# A helical minibinder against a Nocardioides nuclear transport factor 2 family protein

The starting design was a 64-residue helical minibinder that laid its third helix across the target, a nuclear transport factor 2 family protein from Nocardioides. All structures and binding outcomes here were predicted, not measured.

Target: MSRSAALRPALSDLVHRYAALGDLRRPAQLAALFTATGELVVPTPPDRLEAHRVLTGPRQIGDHLAVLEELSLTVHQIVGEVYDVPAAGGAPTTATGRVACIANHLTGERNLVWHLHYDDRYVREGGRWLIARRELHIDFIETRQVRRHR

Starting binder: MSIKEEFRAAVKAGDEERVKELIEEALKDPEKREELKHLVQAYFFEIYYNPSALDYVRKFQRSI

Folding the sequences together gives this model.
């Protein structure tokens, strides 16, 4: 079993918690998945689809993610996960991930869909894995007509 | 009516001119900008298909 395969359960849990907490509208708990100096790097579509705007620490990250509370529904589908661990002696304390996600953002009867990937850096602190840096890169955007969920 | 309530009502009514006016007011007033920031960011997801609406939403995004 590779070193990345051994860590996959813990890293995957962290990644899926992020998606679940976002869809549950828990921006403070989402921000708590980051280290105290952790960075969320976000795009500004349509101008820039790559990650470029740095948000540092739980207050900036939580404030940004609070936009999710203004949407009627979001559904973040994790559709690919690859994790890498540095070749170093001892128990690993850092790792990286590339995570593919389809993020649905519903307003009324429309769904704005981000096909995106995260480039992640993780660190182990106090016996748990946290996000040190998450870059959100939008690969492409589509809009769908949907039936209202409620 | 608060500026947030006015914004929500204008969006619900499809009153794009009123929405634009409120965003332009917020660009000139930091307190209004802070009050509306999440509403304007959420509005982006609704109007992405509309290039003319994106222009003033993009301007707001750069201001925050």

Binder His38, Leu39 and Ala42 rested on the target helix running through Asp63, Val67 and Glu70. Binder Phe45 and Tyr48 reached the target's sheet around Leu112, while the fourth helix met the target loop at Pro46 and Asp47. Each mutant was made from the template, the best design up to that point, and compared with it. All replacements were in the binder.

## The third and fourth helices

The first mutant was Phe44Ser/Glu46Ala/Leu54Phe. Phe44 had packed on target Pro45, Pro46 and Leu112, Glu46 on target Thr107, and Leu54 on target Pro46. The combination was predicted to be damaging, and no reliable binding mode emerged. Trimming two side chains while enlarging another may have spoiled the fit, though their effects could not be separated.

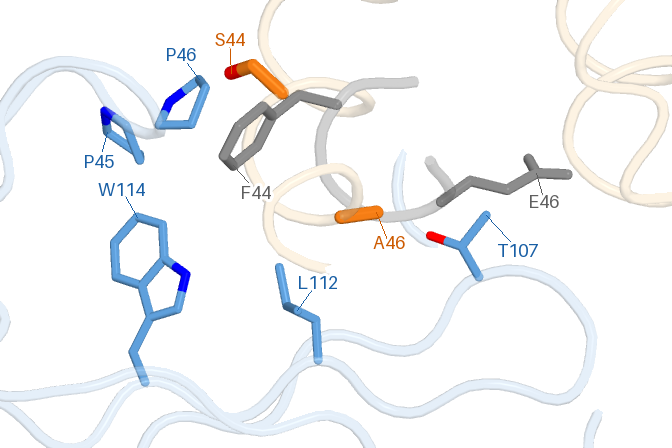
Phe44Ser and Glu46Ala near target Pro45, Pro46, Thr107 and Leu112, with old side chains gray, new ones orange and target residues blue. In every panel, a dashed line is a polar contact in that particular model; a bond that most other predictions lack is treated as absent in the text.

In Gln41Leu/Ala42Gln/Tyr49Arg, the old residues had respectively grazed target Val67, rested on target Glu70 and lain against target Arg110. This was computed to be unfavorable, with the binder's placement uncertain. Crowding at position 42 and repulsion between the new arginine and target Arg110 were both plausible causes.

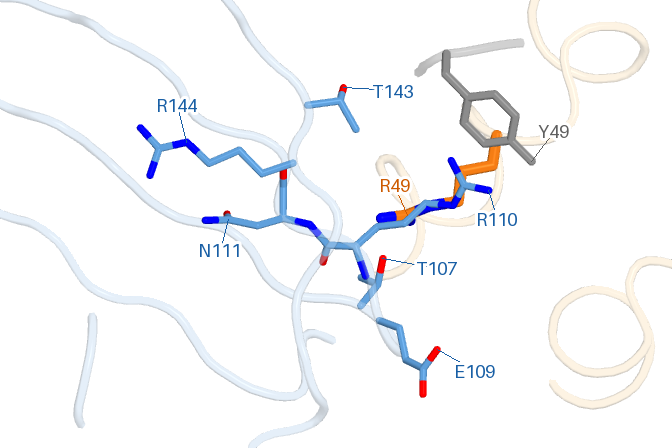
Tyr49Arg, overlaid on the template's pose, near target Arg110 and Thr143.

Gln61Arg changed a fourth-helix residue that only brushed target Pro45 and Arg53. It gave a predicted loss and no dependable pose. The glutamine's faint contacts did not explain this.

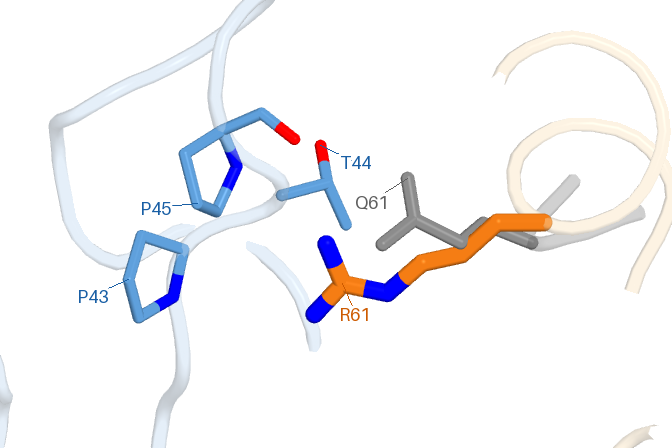
Gln61Arg, overlaid on the template's pose, beside target Pro43, Thr44 and Pro45.

Arg8Glu/Tyr48Phe/Arg58Glu altered Tyr48, which sat against target Pro46, Leu112 and Ile141, and the arginines paired with target Glu70 and Asp47, respectively. The predicted loss was large, and the complex was poorly defined. Both charge reversals put acid opposite acid, a likely penalty that obscured any effect of removing the tyrosine hydroxyl.

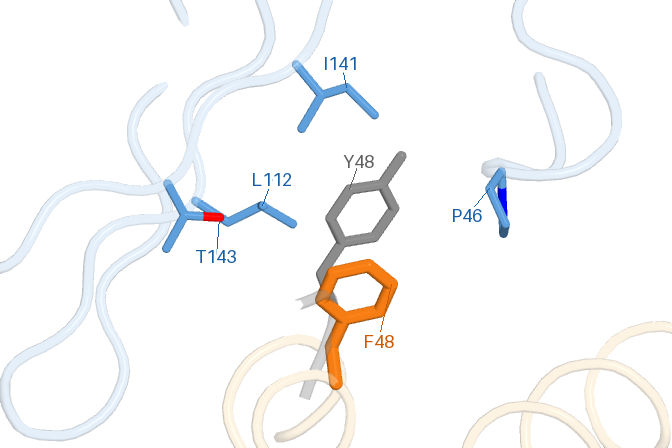
Tyr48Phe, overlaid on the template's pose, among target Pro46, Leu112 and Ile141.

Next came Phe45Tyr/Arg58His/Arg62His. Phe45 had nestled among target Leu71, His105, Leu112 and Trp114, and both arginines had formed salt bridges with target Asp47. The mutant was computed to be unfavorable. Tyr45 kept the same neighbors and His58 hydrogen-bonded to target Asp47, but His62 made no lasting contact. Shorter, largely neutral histidines probably served the aspartate less well, although the added hydroxyl may also have cost something.

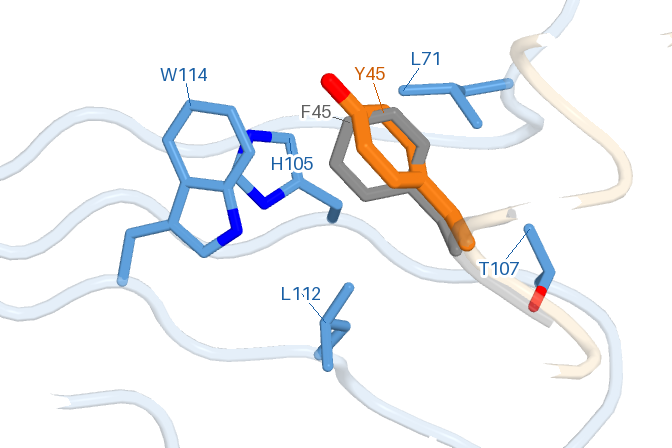
Phe45Tyr among target Leu71, His105, Leu112 and Trp114.

His38Lys replaced a ring that hydrogen-bonded to the backbone of target Asp63 and packed on that residue, Ala66 and Val67. It was predicted to be severely damaging, leaving no credible pose. A flexible lysine presumably could not combine flat packing with a precisely placed hydrogen bond.

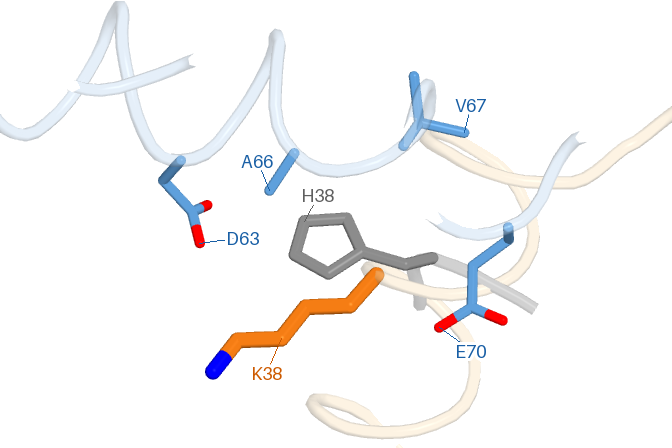
His38Lys, overlaid on the template's pose, near target Asp63, Ala66 and Val67.

## The binder loop and its neighbors

Tyr49Asp changed the loop residue lying against target Arg110. It was predicted to be advantageous and became the template. Asp49 formed a salt bridge with target Arg110 and a hydrogen bond to target Thr143, suggesting that this polar edge suited a carboxylate better than a ring.

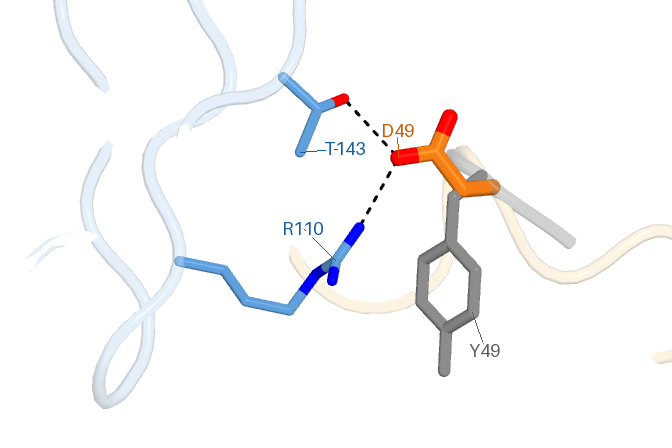
Tyr49Asp beside target Arg110 and Thr143.

Leu39Ser/Tyr48Met/Arg58Lys involved Leu39's packing on target Glu70, Tyr48's on target Pro46, Leu112 and Ile141, and Arg58's contacts with target Pro46 and Asp47. A large predicted loss followed, without a trustworthy pose. Lysine preserved the charge, so reduced packing was a plausible cause, but no single replacement could be blamed.

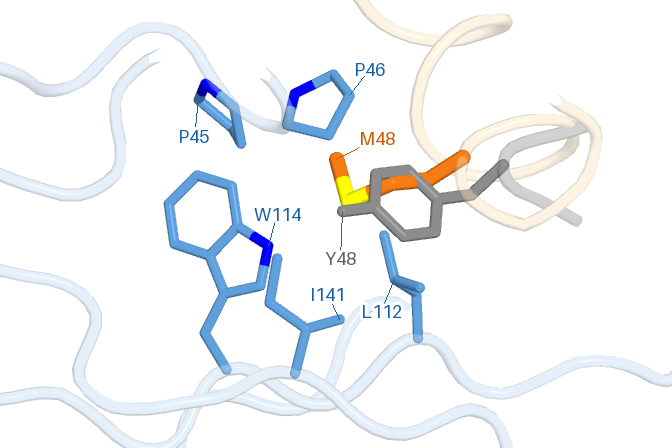
Tyr48Met near target Pro46, Leu112 and Ile141.

In Arg8Lys/His38Phe/Asp49Leu, the old side chains had bonded respectively to target Glu70, the target Asp63 backbone, and target Arg110 and Thr143. The result was computed to be strongly unfavorable, and the binder found no settled position. Neither phenylalanine nor leucine offers a hydrogen-bonding side chain, which may have mattered more than the conservative lysine.

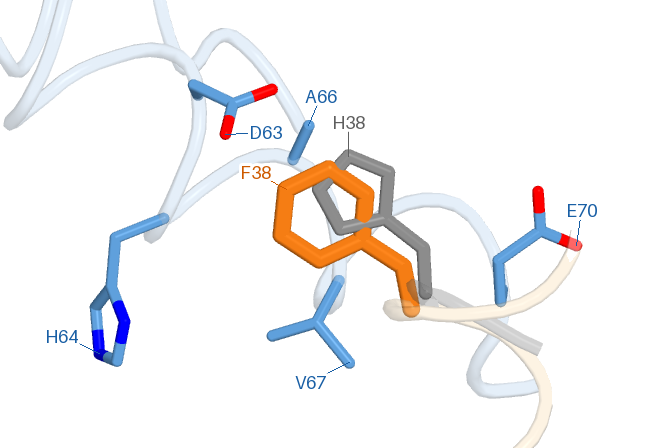
His38Phe, overlaid on the template's pose, near target Asp63, Ala66 and Val67.

Tyr48Arg changed only the ring between target Pro46, Leu112 and Ile141. The predicted loss was large, with no convincing pose. These nonpolar neighbors probably offered little compensation for burying a charge.

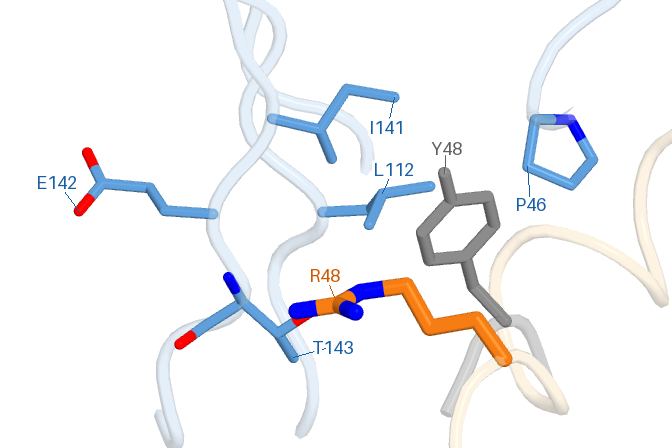
Tyr48Arg near target Pro46, Leu112 and Ile141.

## Along the third helix

Phe44Trp enlarged a residue resting on target Pro45 and Pro46. It was predicted to be highly damaging. Trp44 kept both prolines and reached target Ile141, while binder Lys4 gained a salt bridge to target Glu70, and binder Tyr43 and Glu46 made new contacts with target Thr107. However, binder Gln41, Ala42 and Phe45 lost their packing on target Val67, Glu70 and Leu71, respectively. The indole may have levered the binder off the target helix.

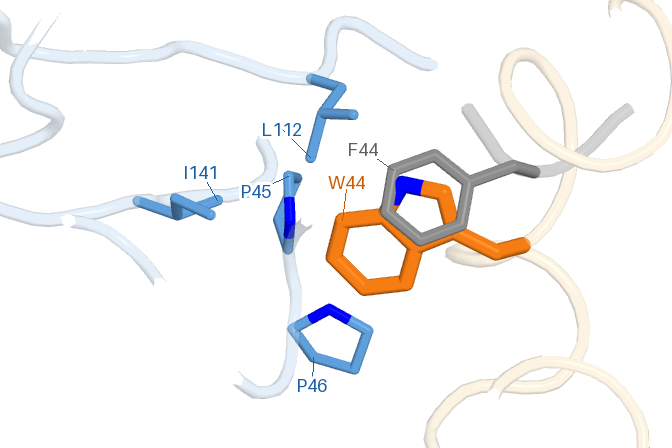
Phe44Trp near target Pro45, Pro46 and Ile141.

Leu39Phe put a ring where leucine had packed on target Glu70. This was computed to be very unfavorable, and the pose became uncertain. The rigid side chain perhaps fitted poorly where the helices met.

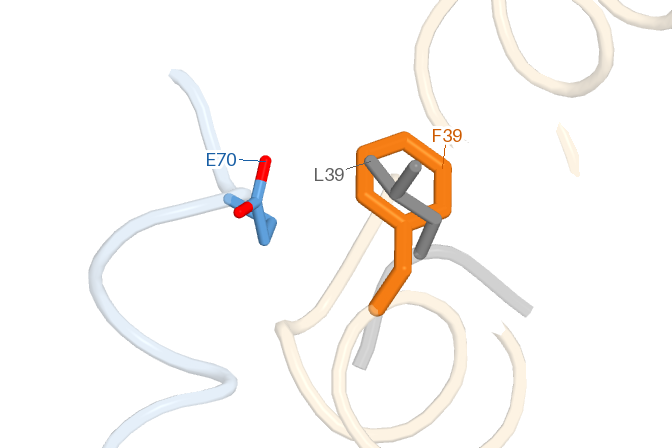
Leu39Phe, overlaid on the template's pose, beside target Glu70.

Ala42Ser added a hydroxyl to the methyl group resting on target Glu70. Small as it was, it brought a large predicted loss. The binder shifted, placing Ser42 on target Val67. Despite new contacts with target Trp114, Pro46 and Thr44, binder Lys37 and His38 lost their bonds to target Asp63. This close-packed spot seemed to prefer a small nonpolar group.

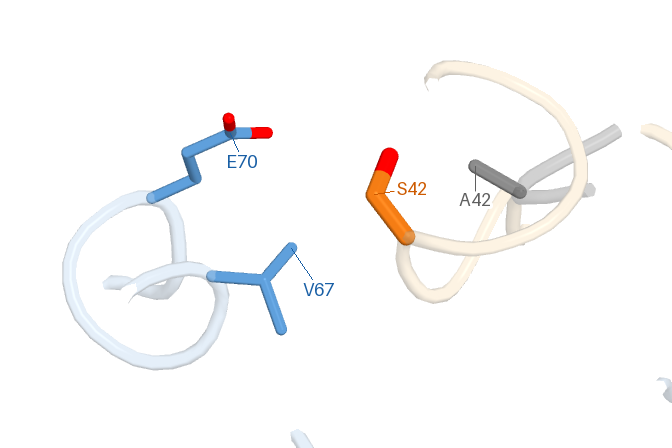
Ala42Ser near target Val67 and Glu70, with the old binder overlaid on the new pose.

Just past the helix, Tyr48Ser removed the ring packed on target Pro46, Leu112 and Ile141. It was predicted to be severely damaging. Serine merely skimmed target Leu112 and Thr143, while binder Asp49 lost its hydrogen bond to target Thr143 and binder Leu54 left target Pro46. The ring apparently supported its neighbors' contacts too.

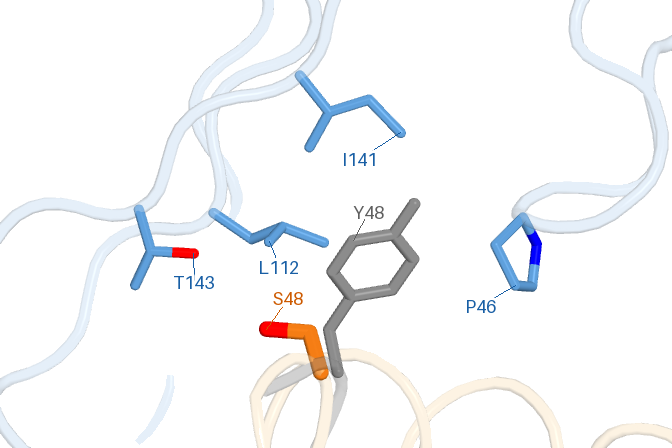
Tyr48Ser near target Pro46, Leu112, Ile141 and Thr143.

Lys37Asn replaced a lysine salt-bridged to target Asp63. The mutant was computed to be strongly unfavorable and had no reliable pose. Asparagine's short reach and weak helix preference may have contributed, so this did not show that the charge itself was required.

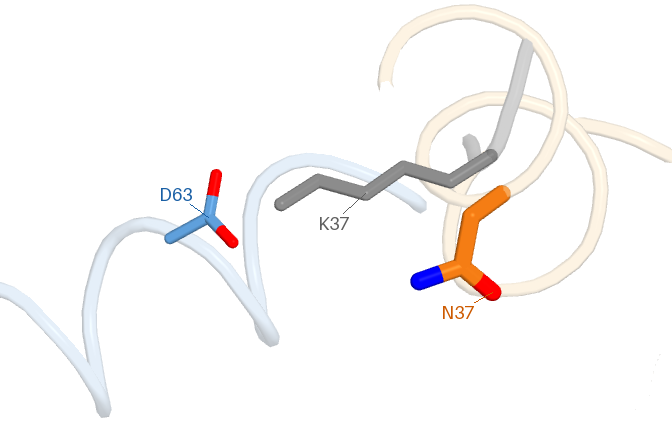
Lys37Asn, overlaid on the template's pose, opposite target Asp63.

## Around the target's proline loop

Gln61Arg was made again, now on the Asp49 template, where the glutamine just reached target Pro45. It was predicted to be advantageous and was carried forward. Arg61 packed on target Thr44, hydrogen-bonded to the target Pro45 backbone and took over binder Arg62's salt bridge to target Asp47. Binder Glu46 also gained a backbone hydrogen bond to target Arg110. Only Tyr49Asp distinguished this from the earlier attempt, so the aspartate may have steadied a pose the arginine could exploit.

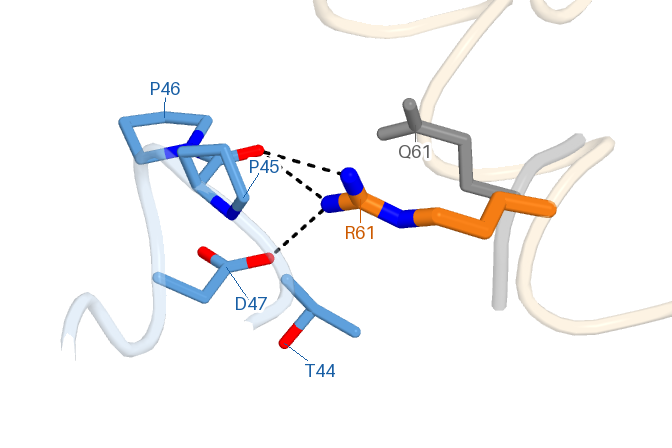
Gln61Arg beside target Thr44, Pro45, Pro46 and Asp47.

Lys37Tyr/Gln41Met/Phe44Met changed the lysine paired with target Asp63, the glutamine grazing target Val67 and the ring on target Pro45. Together they gave a predicted gain and formed the new template. Met41 packed on target Val67, Tyr37 lightly touched target Arg53, Asp63, His64 and Val67, and Met44 only brushed target Pro45. Binder Arg61 added a hydrogen bond to the target Thr44 backbone. Better nonpolar packing may have offset the lost salt bridge, but no replacement could be credited individually.

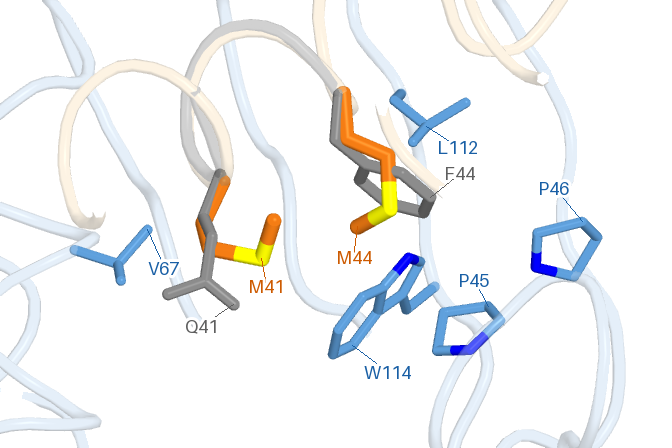
Phe44Met and Gln41Met near target Pro45, Pro46 and Val67.

Arg61Ile replaced the side chain bonded to target Asp47 and the target backbone at Thr44 and Pro45. A large predicted loss resulted, with no well-defined pose. Isoleucine's side chain could make none of those bonds, the likely reason.

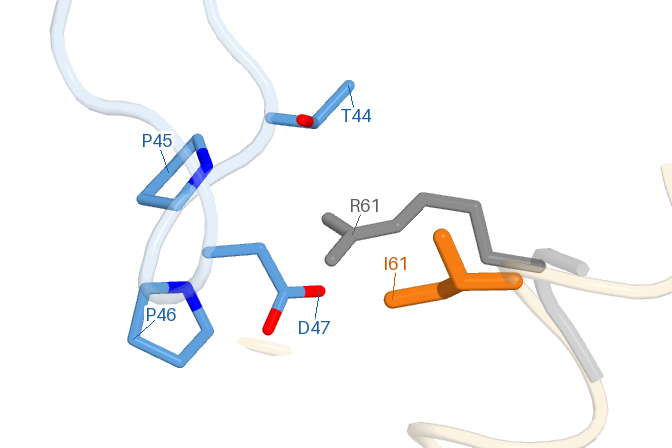
Arg61Ile, overlaid on the template's pose, near target Thr44, Pro45 and Asp47.

Tyr48Met was then made alone, at a ring now touching target Pro45, Pro46, Leu112 and Ile141. It was computed to be strongly unfavorable. Methionine retained only target Pro46 and Leu112. Binder Asp49 and Arg61 lost hydrogen bonds to target Thr143 and Thr44, respectively, and binder Arg58 left target Pro46. Hydrophobicity alone seemed insufficient without the ring's breadth and rigidity.

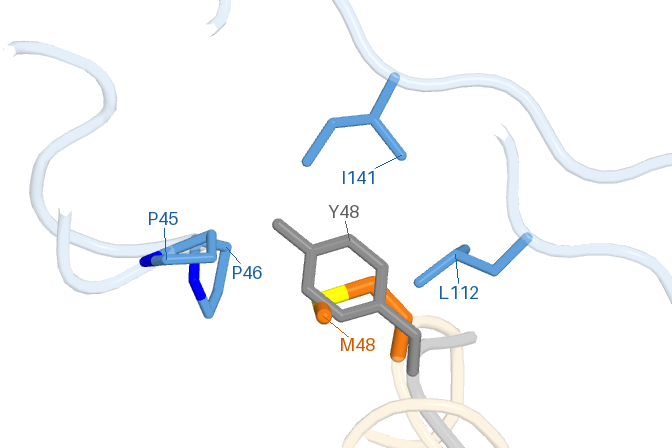
Tyr48Met among target Pro45, Pro46, Leu112 and Ile141.

## What the target wants

The best design carried Lys37Tyr/Gln41Met/Phe44Met/Tyr49Asp/Gln61Arg. It had a confidently modelled interface and a large predicted gain over the start.

Final binder: MSIKEEFRAAVKAGDEERVKELIEEALKDPEKREELYHLVMAYMFEIYDNPSALDYVRKFRRSI

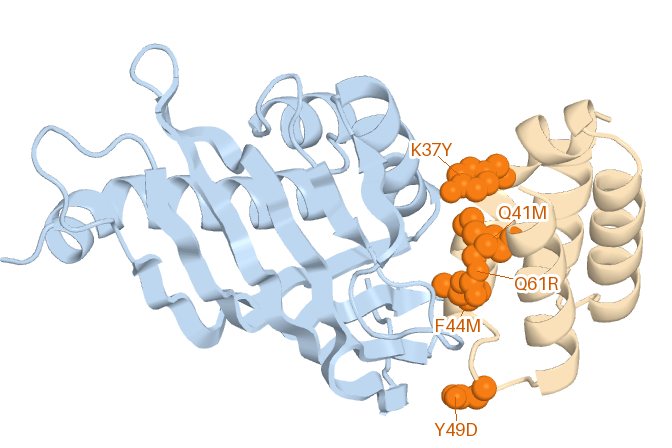
The final complex, with the target pale blue, the binder pale orange and side chains that differ from the start as orange spheres.

The predictions favored a nonpolar center with complementary charges around it. At the center, binder Tyr48 spanned target Pro46, Leu112 and Ile141, and binder Phe45 sat by target Leu71 and Trp114, though Phe45 was never varied alone. Against the target helix, the preferred binder residues were a hydrogen-bonding histidine at 38, leucine at 39 and alanine at 42. Methionines at 41 and 44 and tyrosine at 37 were favored as a set.

At the edges, the models favored binder Asp49 facing target Arg110 and, with that in place, binder Arg61 engaging target Asp47 and the nearby backbone. Binder Arg8 and Arg58 kept their salt bridges to target Glu70 and Asp47, but were changed only in combinations. The predictions argued against shrinking or charging binder position 48, adding bulk at 39 or 44, and placing lysine at 38, serine at 42, asparagine at 37 or isoleucine at 61.